Reshaping a minibinder against a GNAT family acetyltransferase

An arginine on a strand of the target, a GNAT family acetyltransferase from Eubacteriales, lay beside an arginine of the starting binder, an unusual meeting of like charges. Elsewhere the site offered acidic side chains and a hydrophobic stretch among the helices. The binder was 88 residues long. All structures, and all judgments of whether binding rose, fell or held, were computed rather than measured.

Target sequence: MLKLVRFDLRNPAEWDEFYNLFSAYLEEVCDDDEYQENIADLHDETLNSQMIEQTQQEHNPYFVMRIVLSEECVGLISYSYNEKCFLGFINNFYVCPEQRSTGIGSTVYRMVETHLSELGAKQVDLIPVGKAQPFYVRNGFVQTRTTIDGEQVFGKKIKE

Starting binder: MSGVHMVFMREKYVRIYPPKDPELKEMGEEILELANYIADYGDELPEEEVERLEEELERKAREYVEAVRKKHGGKVPRKALYYLLLFA

Backbone model:
């Protein structure tokens, strides 16, 4: 039984749970310099307050979700919806190593795509780490544009 | 939103870092304000004015990226918890 359960990051115990998952994610996806910078941001009270506020906003919502398999948290996914652009964006997507290659990633992505579609999204964008690009290509993403600083943006149109 | 919004969004993104540095904070706010203005009012403006504003937005975004590089040893740091500006 796979489901997404929203964090309440205002709750200190749930913040600690999020921190532990996110730091494990950072350890895997960052080099040493990137890790230090990103972990420092998790300890920055101003940035944390801004993120928490974003999870509470009514317009242009931001979701930080546990991935729960049979009552066990096995990862996290965060994503947002831009109401003016009809655009979903996936910020972070992590599945614990023990649960990979089981189809969980594709199932979770489709749950998020469905949710974004229900909110009105016509497209989903993301910036994948290099080793994750094949996963997103298999799920229908294509490289569409590049950021000003050179990162590749992948996108997928949501069918009506 | 008009076709201008969709075309611009599909071509360019800039990442806006957390506003710790006063110069970067001001530059990021100017970019966001202009992007929002184009998103909110672009359909009501002449096409040539929208093109001018989009050119200005791109110029500001490039200046921002260069300012970030100067403050970070010539590199743009990858941040997992940063704002991503969607060009409208």
């Amino acid at each position: 039984m796979l489901k997404l359960v929203r964090f309440d990051l205002r709750n200190p115990a749930e913040w600690d749970e999020f921190y532990n998952l996110f730091s494990a994610y950072l350890e895997e996806v960052c080099d040493d310099d990137e890790y230090q910078e990103n972990i420092a941001d998790l300890h920055d009270e101003t940035l944390n307050s801004q993120m928490i506020e974003q999870t509470q906003q009514e317009h242009n919502p931001y979701f930080v979700m546990r991935i729960v398999l049979s009552e066990e948290c096995v990862g996290l996914i965060s994503y947002s919806y831009n109401e003016k652009c009809f655009l979903g964006f996936i910020n972070n997507f992590y599945v614990c190593p023990e649960q990979r290659s089981t189809g969980i990633g594709s199932t979770v992505y489709r749950m998020v795509e469905t949710h974004l579609s229900e909110l009105g999204a016509k497209q989903v964008d993301l910036i994948p780490v290099g080793k994750a690009q094949p996963f997103y290509v298999r799920n229908g993403f294509v490289q569409t544009r590049t950021t000003i600083d050179g990162e590749q943006v992948f996108g997928k149109k949501i069918k009506e | 939103m008009s076709g201008v919004h969709m075309v611009f969004m599909r071509e360019k993104y800039v990442r806006i870092y957390p506003p710790k540095d006063p110069e970067l904070k001001e530059m990021g706010e100017e970019i966001l304000e202009l992007a929002n203005y184009i998103a909110d009012y672009g359909d009501e403006l002449p096409e040539e004015e929208v093109e001018r504003l989009e050119e200005e937005l791109e110029r500001k975004a490039r200046e921002y990226v260069e300012a970030v590089r100067k403050k970070h040893g010539g590199k743009v740091p990858r941040k997992a918890l940063y704002y991503l500006l969607l060009f409208a």

1. Introducing Met1 to Val and Arg10 to Asp was predicted to lower binding sharply. The binder's Met1 had made no lasting contact, while its loop residue Arg10 had rested against the target's Arg145 and hydrogen-bonded to it through the backbone. An aspartate might seem the natural partner for that arginine, but the variant could not be placed reliably, and the old contacts did not explain why.

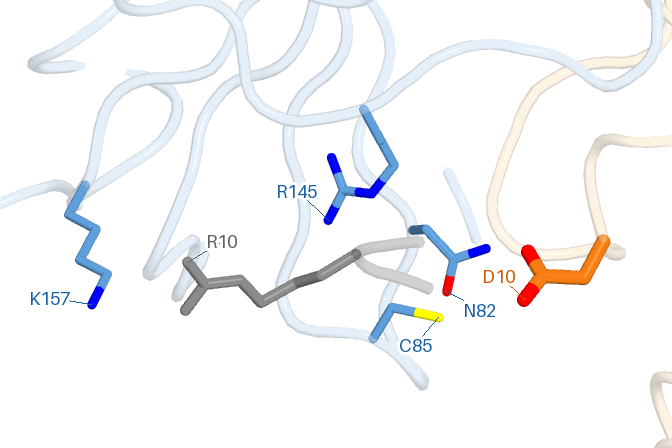
Arg10 to Asp, overlaid on the earlier pose near the target's Arg145, Asn82 and Cys85, with the old side chain gray, the new one orange and target residues blue. Throughout, dashed lines are the polar contacts of just the one model drawn; a bond that most other predictions lack is treated as absent in the text.

2. Following Arg10 to Phe and Tyr13 to Pro, the binder was expected to bind far less tightly. No dependable pose emerged. Tyr13, on the binder's second strand, had hydrogen-bonded to the target's Asp125, lain against Arg145, Thr147 and Val153, and paired backbones with Ile148. Proline lacks both the phenol and the amide hydrogen, making it a plausible culprit, although Arg10 changed too.

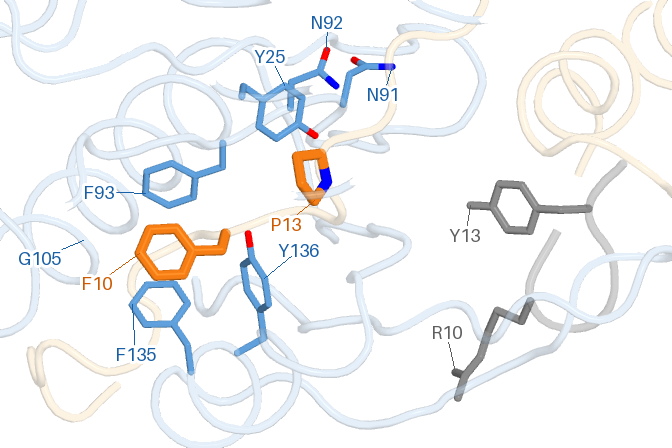
Tyr13 to Pro and Arg10 to Phe, overlaid on the earlier pose, with the target's Tyr25, Asn91, Asn92 and Phe93.

3. Incorporating Arg15 to Tyr and Arg69 to Ile greatly reduced predicted affinity. Arg15, on the same binder strand, had formed salt bridges with the target's Asp149 and Glu151, and Arg69, on the second helix, had grazed Asp149. Removing both positive charges beside this acidic patch may explain why the model found no convincing placement.

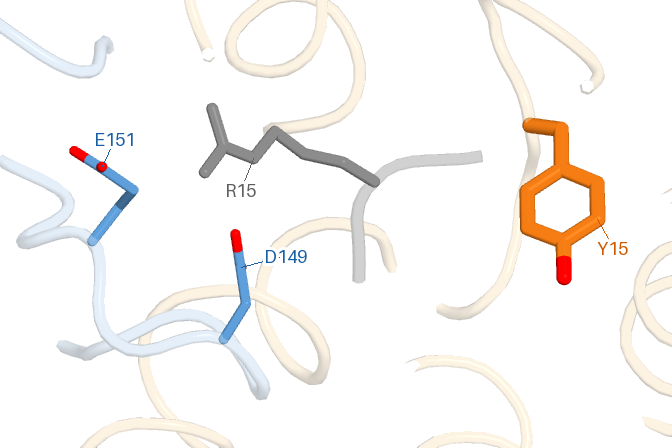
Arg15 to Tyr, overlaid on the earlier pose beside the target's Asp149 and Glu151.

4. Introducing Lys12 to Pro and Tyr13 to Pro lowered computed binding steeply. The binder's Lys12 had only brushed the target's Thr146 and Ile148. Consecutive prolines probably distorted the entry to the strand that paired with the target. As in round 2, a variant carrying Pro13 had no trustworthy pose, though neither round tested it alone.

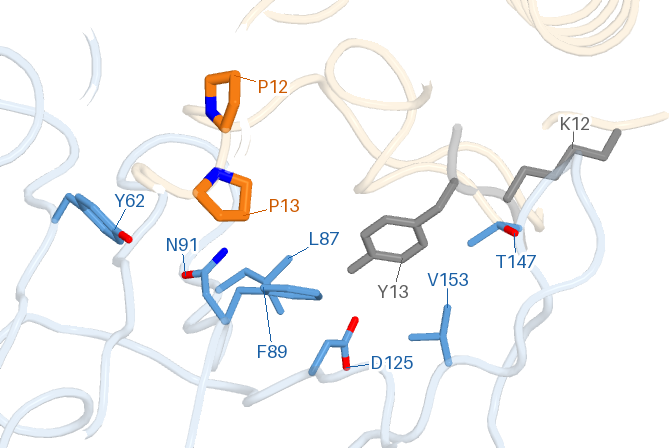
Tyr13 to Pro and Lys12 to Pro, overlaid on the earlier pose, with the target's Phe89, Asp125, Thr147 and Val153.

5. Following Val65 to Met and Pro77 to Gly, the binder was predicted to bind less tightly. Val65, on its second helix, had sat against the target's Ile148 and Asp149, which methionine hardly reached. In the binder's loop, position 77 traded a glancing contact with the target's Glu37 for one with Glu34. The pose shifted and the binder's Val76 left Asp149. Its Arg69 gained a salt bridge there, and Met6 and Phe8 found new contacts, but these apparently did not compensate.

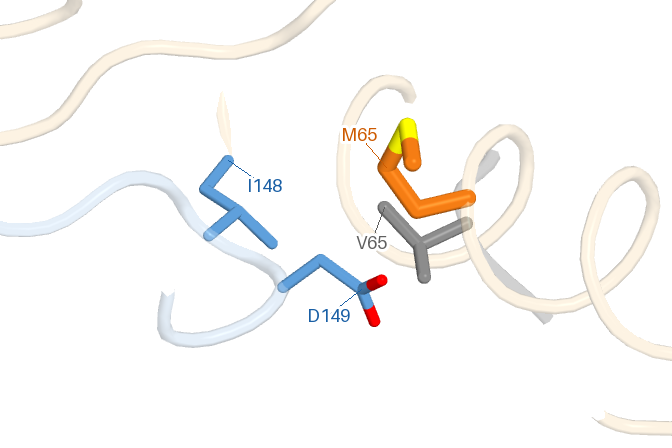
Val65 to Met beside the target's Ile148 and Asp149.

6. Incorporating Val65 to Gly and Ala80 to Leu was expected to reduce affinity severely. The binder's Ala80, in a loop, had touched the target's Phe22 and made a backbone hydrogen bond to Asn38. Glycine at 65 removed the side chain facing the target's Ile148 and may have weakened the binder's helix. With the complex unresolved, the leucine's own effect could not be read.

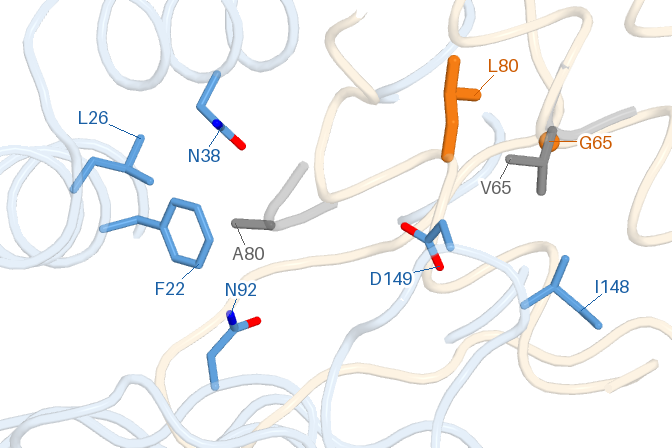
Ala80 to Leu and Val65 to Gly, overlaid on the earlier pose, with the target's Phe22, Leu26, Asn38, Ile148 and Asp149.

7. Introducing His5 to Trp and Arg10 to Lys left predicted binding about the same. On the binder's first strand, Trp5 gave up the histidine's contact with the target's Cys85, and Lys10 only skimmed Arg145. In a shifted pose, the binder's Gly3 backbone bonded to the target's Gln50 and its Tyr83 met Asn91. Neither original side chain seemed indispensable, but the starting binder remained the best design so far.

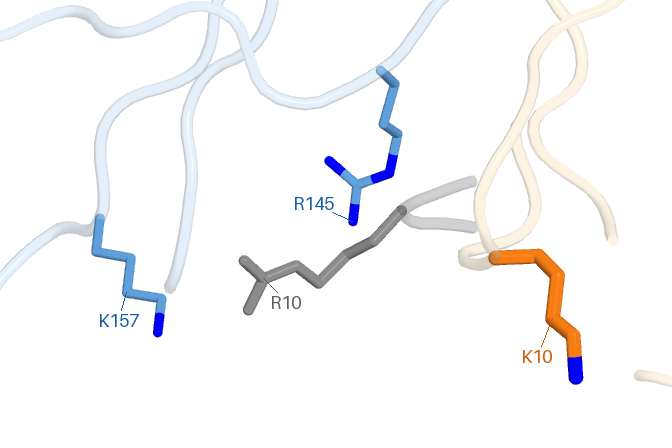
Arg10 to Lys near the target's Arg145 and Lys157.

8. Following Asp40 to Gly and Ala61 to Val, modelled binding was far weaker. Asp40, on the binder's first helix, had formed a salt bridge with the target's Lys84, while Ala61, on its second, had touched Ile148. The lost charge pair, or the poorer helix-forming tendency of both new residues, could account for the lack of a credible pose.

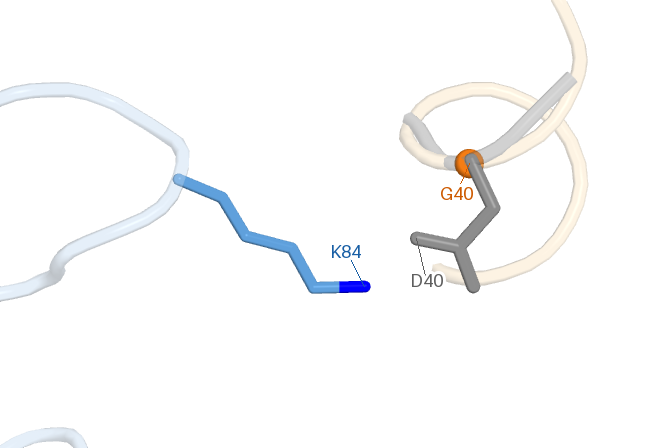
Asp40 to Gly, overlaid on the earlier pose beside the target's Lys84.

9. Incorporating Arg69 to Pro and Lys79 to Arg reduced predicted affinity. The binder's loop residue Lys79 had made a salt bridge with the target's Asp41, whereas arginine, despite its matching charge, found no regular partner. The pose moved, and both position 69 and Val76 of the binder lost touch with the target's Asp149, perhaps because proline disturbed the second helix.

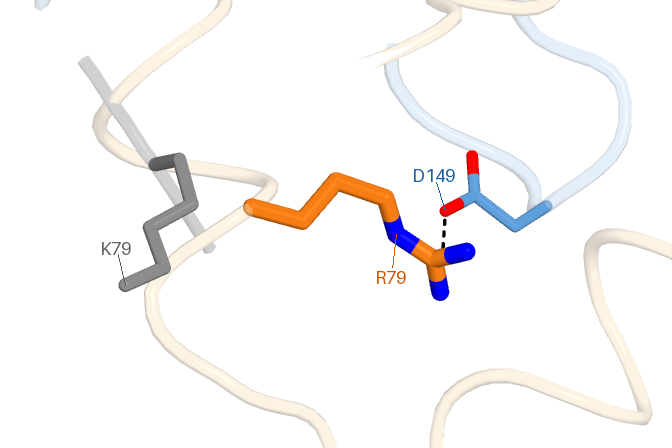
Lys79 to Arg, with the old binder overlaid on the new pose and the target's Asp149 drawn.

10. Introducing Lys79 to Gln and Leu84 to Phe was predicted to leave binding essentially intact. Gln79 kept a hydrogen bond to the target's Asp41, suggesting that a neutral polar group could serve there. Phe84, on the binder's third strand, retained the leucine's contact with the target's Phe89 and added side-chain and backbone contacts with Asn91. The shifted pose also engaged the binder's Ser2, Phe8 and Met9, without clear benefit, and the pair was not kept.

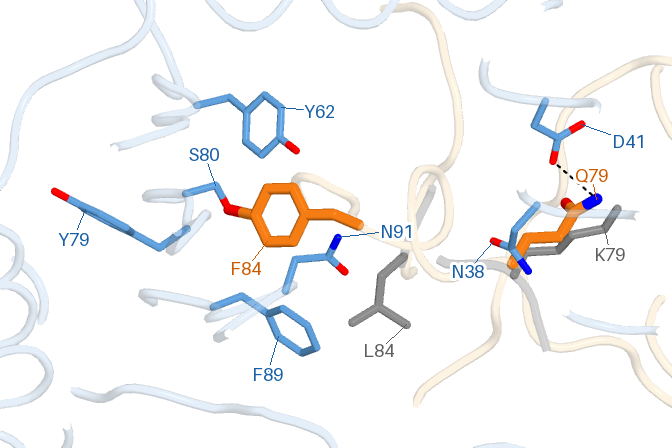
Leu84 to Phe and Lys79 to Gln, with the old binder overlaid on the new pose, near the target's Asp41, Phe89 and Asn91.

11. Following His5 to Ser and Arg69 to Met, the binder was expected to bind much less tightly. Its position on the target became uncertain. The old contacts offered little explanation, since the one with the target's Cys85 had been expendable in round 7 and the one with Asp149 was marginal. Every variant lacking the binder's Arg69 had fared worse, but each carried a second replacement.

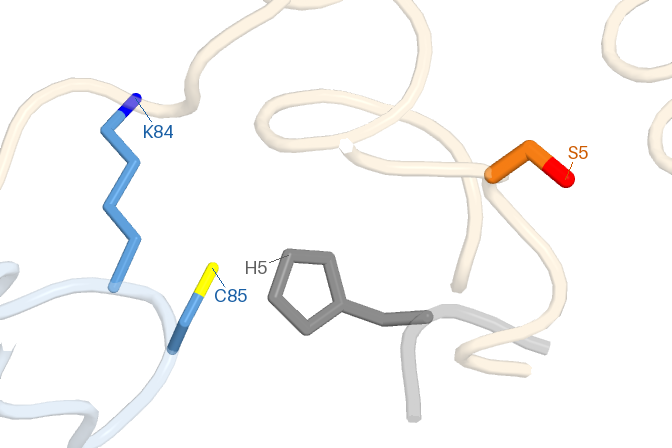
His5 to Ser, overlaid on the earlier pose near the target's Lys84 and Cys85.

12. Incorporating Ala80 to Phe and Tyr82 to Phe boosted predicted affinity. Where alanine had touched the target's Phe22, the binder's Phe80 lay among Tyr25, Leu26, Val29, Cys30, Asn38 and Val129, keeping its backbone bond to Asn38 and adding one to Asn92. Phe82, in the same loop, exchanged the tyrosine's faint contact with the target's Ile127 for a place against Phe89 and Asn91, with a backbone bond to the latter. The pose shifted, and the binder's Arg15 lost its bridge to Asp149. Burying more hydrophobic surface probably outweighed that loss, though the two rings were never tested separately. This became the best design so far.

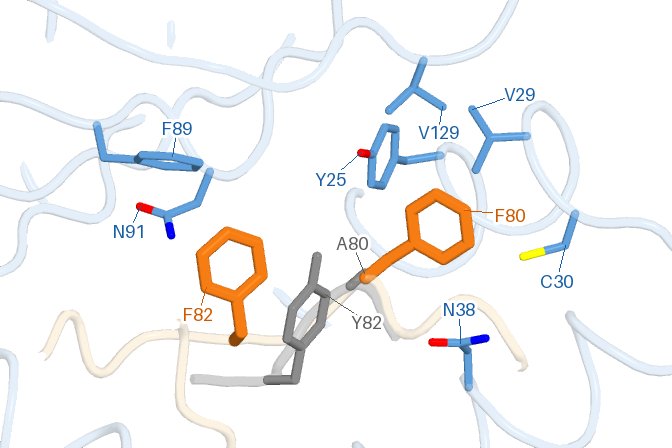
Ala80 to Phe and Tyr82 to Phe among the target's Tyr25, Val29, Cys30, Phe89, Asn91 and Val129.

13. Introducing Ala61 to Leu and Leu81 to Tyr into that design lowered computed binding. Leu61 reached the target's Ile148 more fully than alanine now did. Tyr81 kept the leucine's contacts with the target's Phe22, Asp41, Leu42 and Met51, extended to Phe18 and Leu47, and hydrogen-bonded to Asn48. However, the binder lost backbone bonds from Gly3 to Gln50 and from Tyr13 to Thr146. The extra bulk may have improved local contact at the expense of the overall fit.

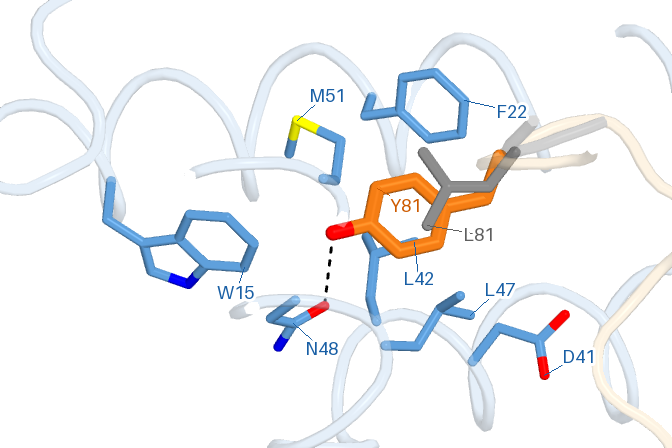
Leu81 to Tyr among the target's Phe22, Asp41, Leu42, Leu47, Asn48 and Met51.

14. Following Phe8 to Arg and Lys12 to Ala, the round 12 design was predicted to bind more tightly. Phe8, on the binder's first strand, had leaned on the target's Arg145. Arginine instead lay along Leu87 and formed a salt bridge with Asp125, which plausibly offset the like charge of Arg145 nearby. Ala12 preserved the lysine's contact with the target's Ile148. The binder's Met9 gained a backbone bond to Arg145, Ser2 met Thr46, and Arg15 recovered its bridge to Asp149. Both replacements were carried forward, their separate contributions unknown.

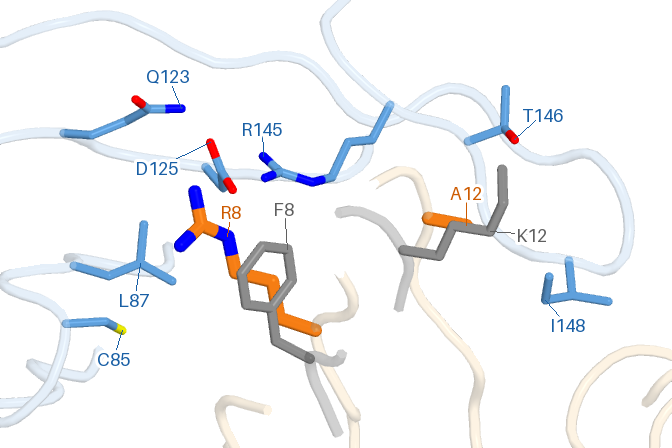
Phe8 to Arg and Lys12 to Ala near the target's Leu87, Asp125, Arg145 and Ile148.

15. Incorporating Met9 to Ala and Ala12 to Asn reduced the expected affinity. The binder's Met9 had touched the target's Ile148 and bonded through its backbone to Arg145; alanine did neither. Asn12 stayed against Ile148 and added a hydrogen bond to Thr146, but the binder's Arg8 lost both Leu87 and Asp125. The methionine may have helped hold this loop, and with it the neighboring arginine, in place.

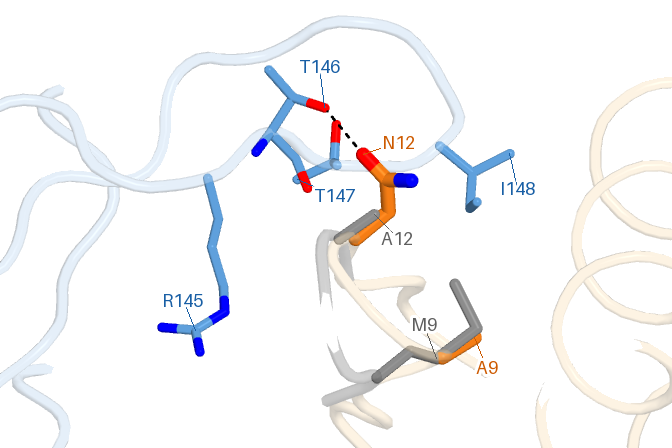
Ala12 to Asn and Met9 to Ala beside the target's Arg145, Thr146, Thr147 and Ile148.

The best design overall came from round 14 and combined Phe8 to Arg, Lys12 to Ala, Ala80 to Phe and Tyr82 to Phe. It was predicted to bind far better than the start, with a confidently modelled interface. In this final model, the binder's Phe82 lay against the target's Gln50, Met51, Gln54 and Tyr62, so its exact seat was less certain than that of Phe80.

Final binder: MSGVHMVRMREAYVRIYPPKDPELKEMGEEILELANYIADYGDELPEEEVERLEEELERKAREYVEAVRKKHGGKVPRKFLFYLLLFA

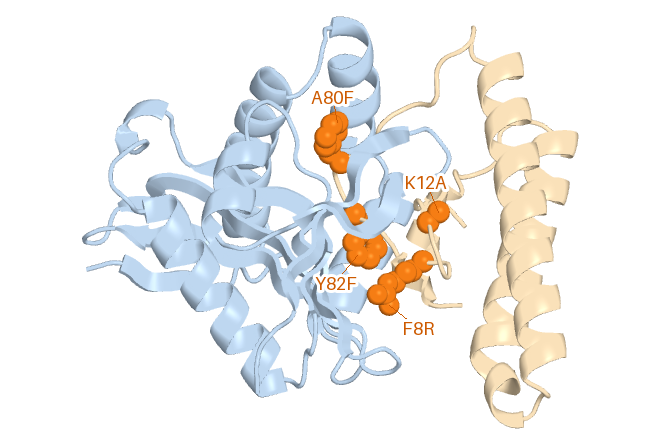
The whole final complex, with the target pale blue, the binder pale orange and the side chains that differ from the start as orange spheres.

Taken together, the predictions favored a binder holding two regions of this target. Among the target's helices, they favored a hydrophobic binder loop, with phenylalanine at 80 by Tyr25, Leu26 and Val29, leucine at 81 by Phe22 and Leu42, and phenylalanine at 82. Along the target's Arg145 to Asp149 segment, they favored backbone pairing through the binder's Tyr13, with Met9, Ala12, Ala61 and Val65 gathered around Ile148. Around these, the preferred design matched charges, placing binder arginines at 8 for Asp125 and at 15 and 69 near Asp149, aspartate at 40 for Lys84, and lysine at 79 for Asp41, where glutamine also appeared tolerable.

Because replacements came in pairs, the warnings were tentative. The predictions disfavored proline in the binder's pairing strand, proline or glycine in its helices, removing its charges opposite Asp149, Glu151 and Lys84, trimming Met9, and enlarging positions 61 and 81 together. Added local contacts tended not to help when existing hydrogen bonds and salt bridges were lost elsewhere.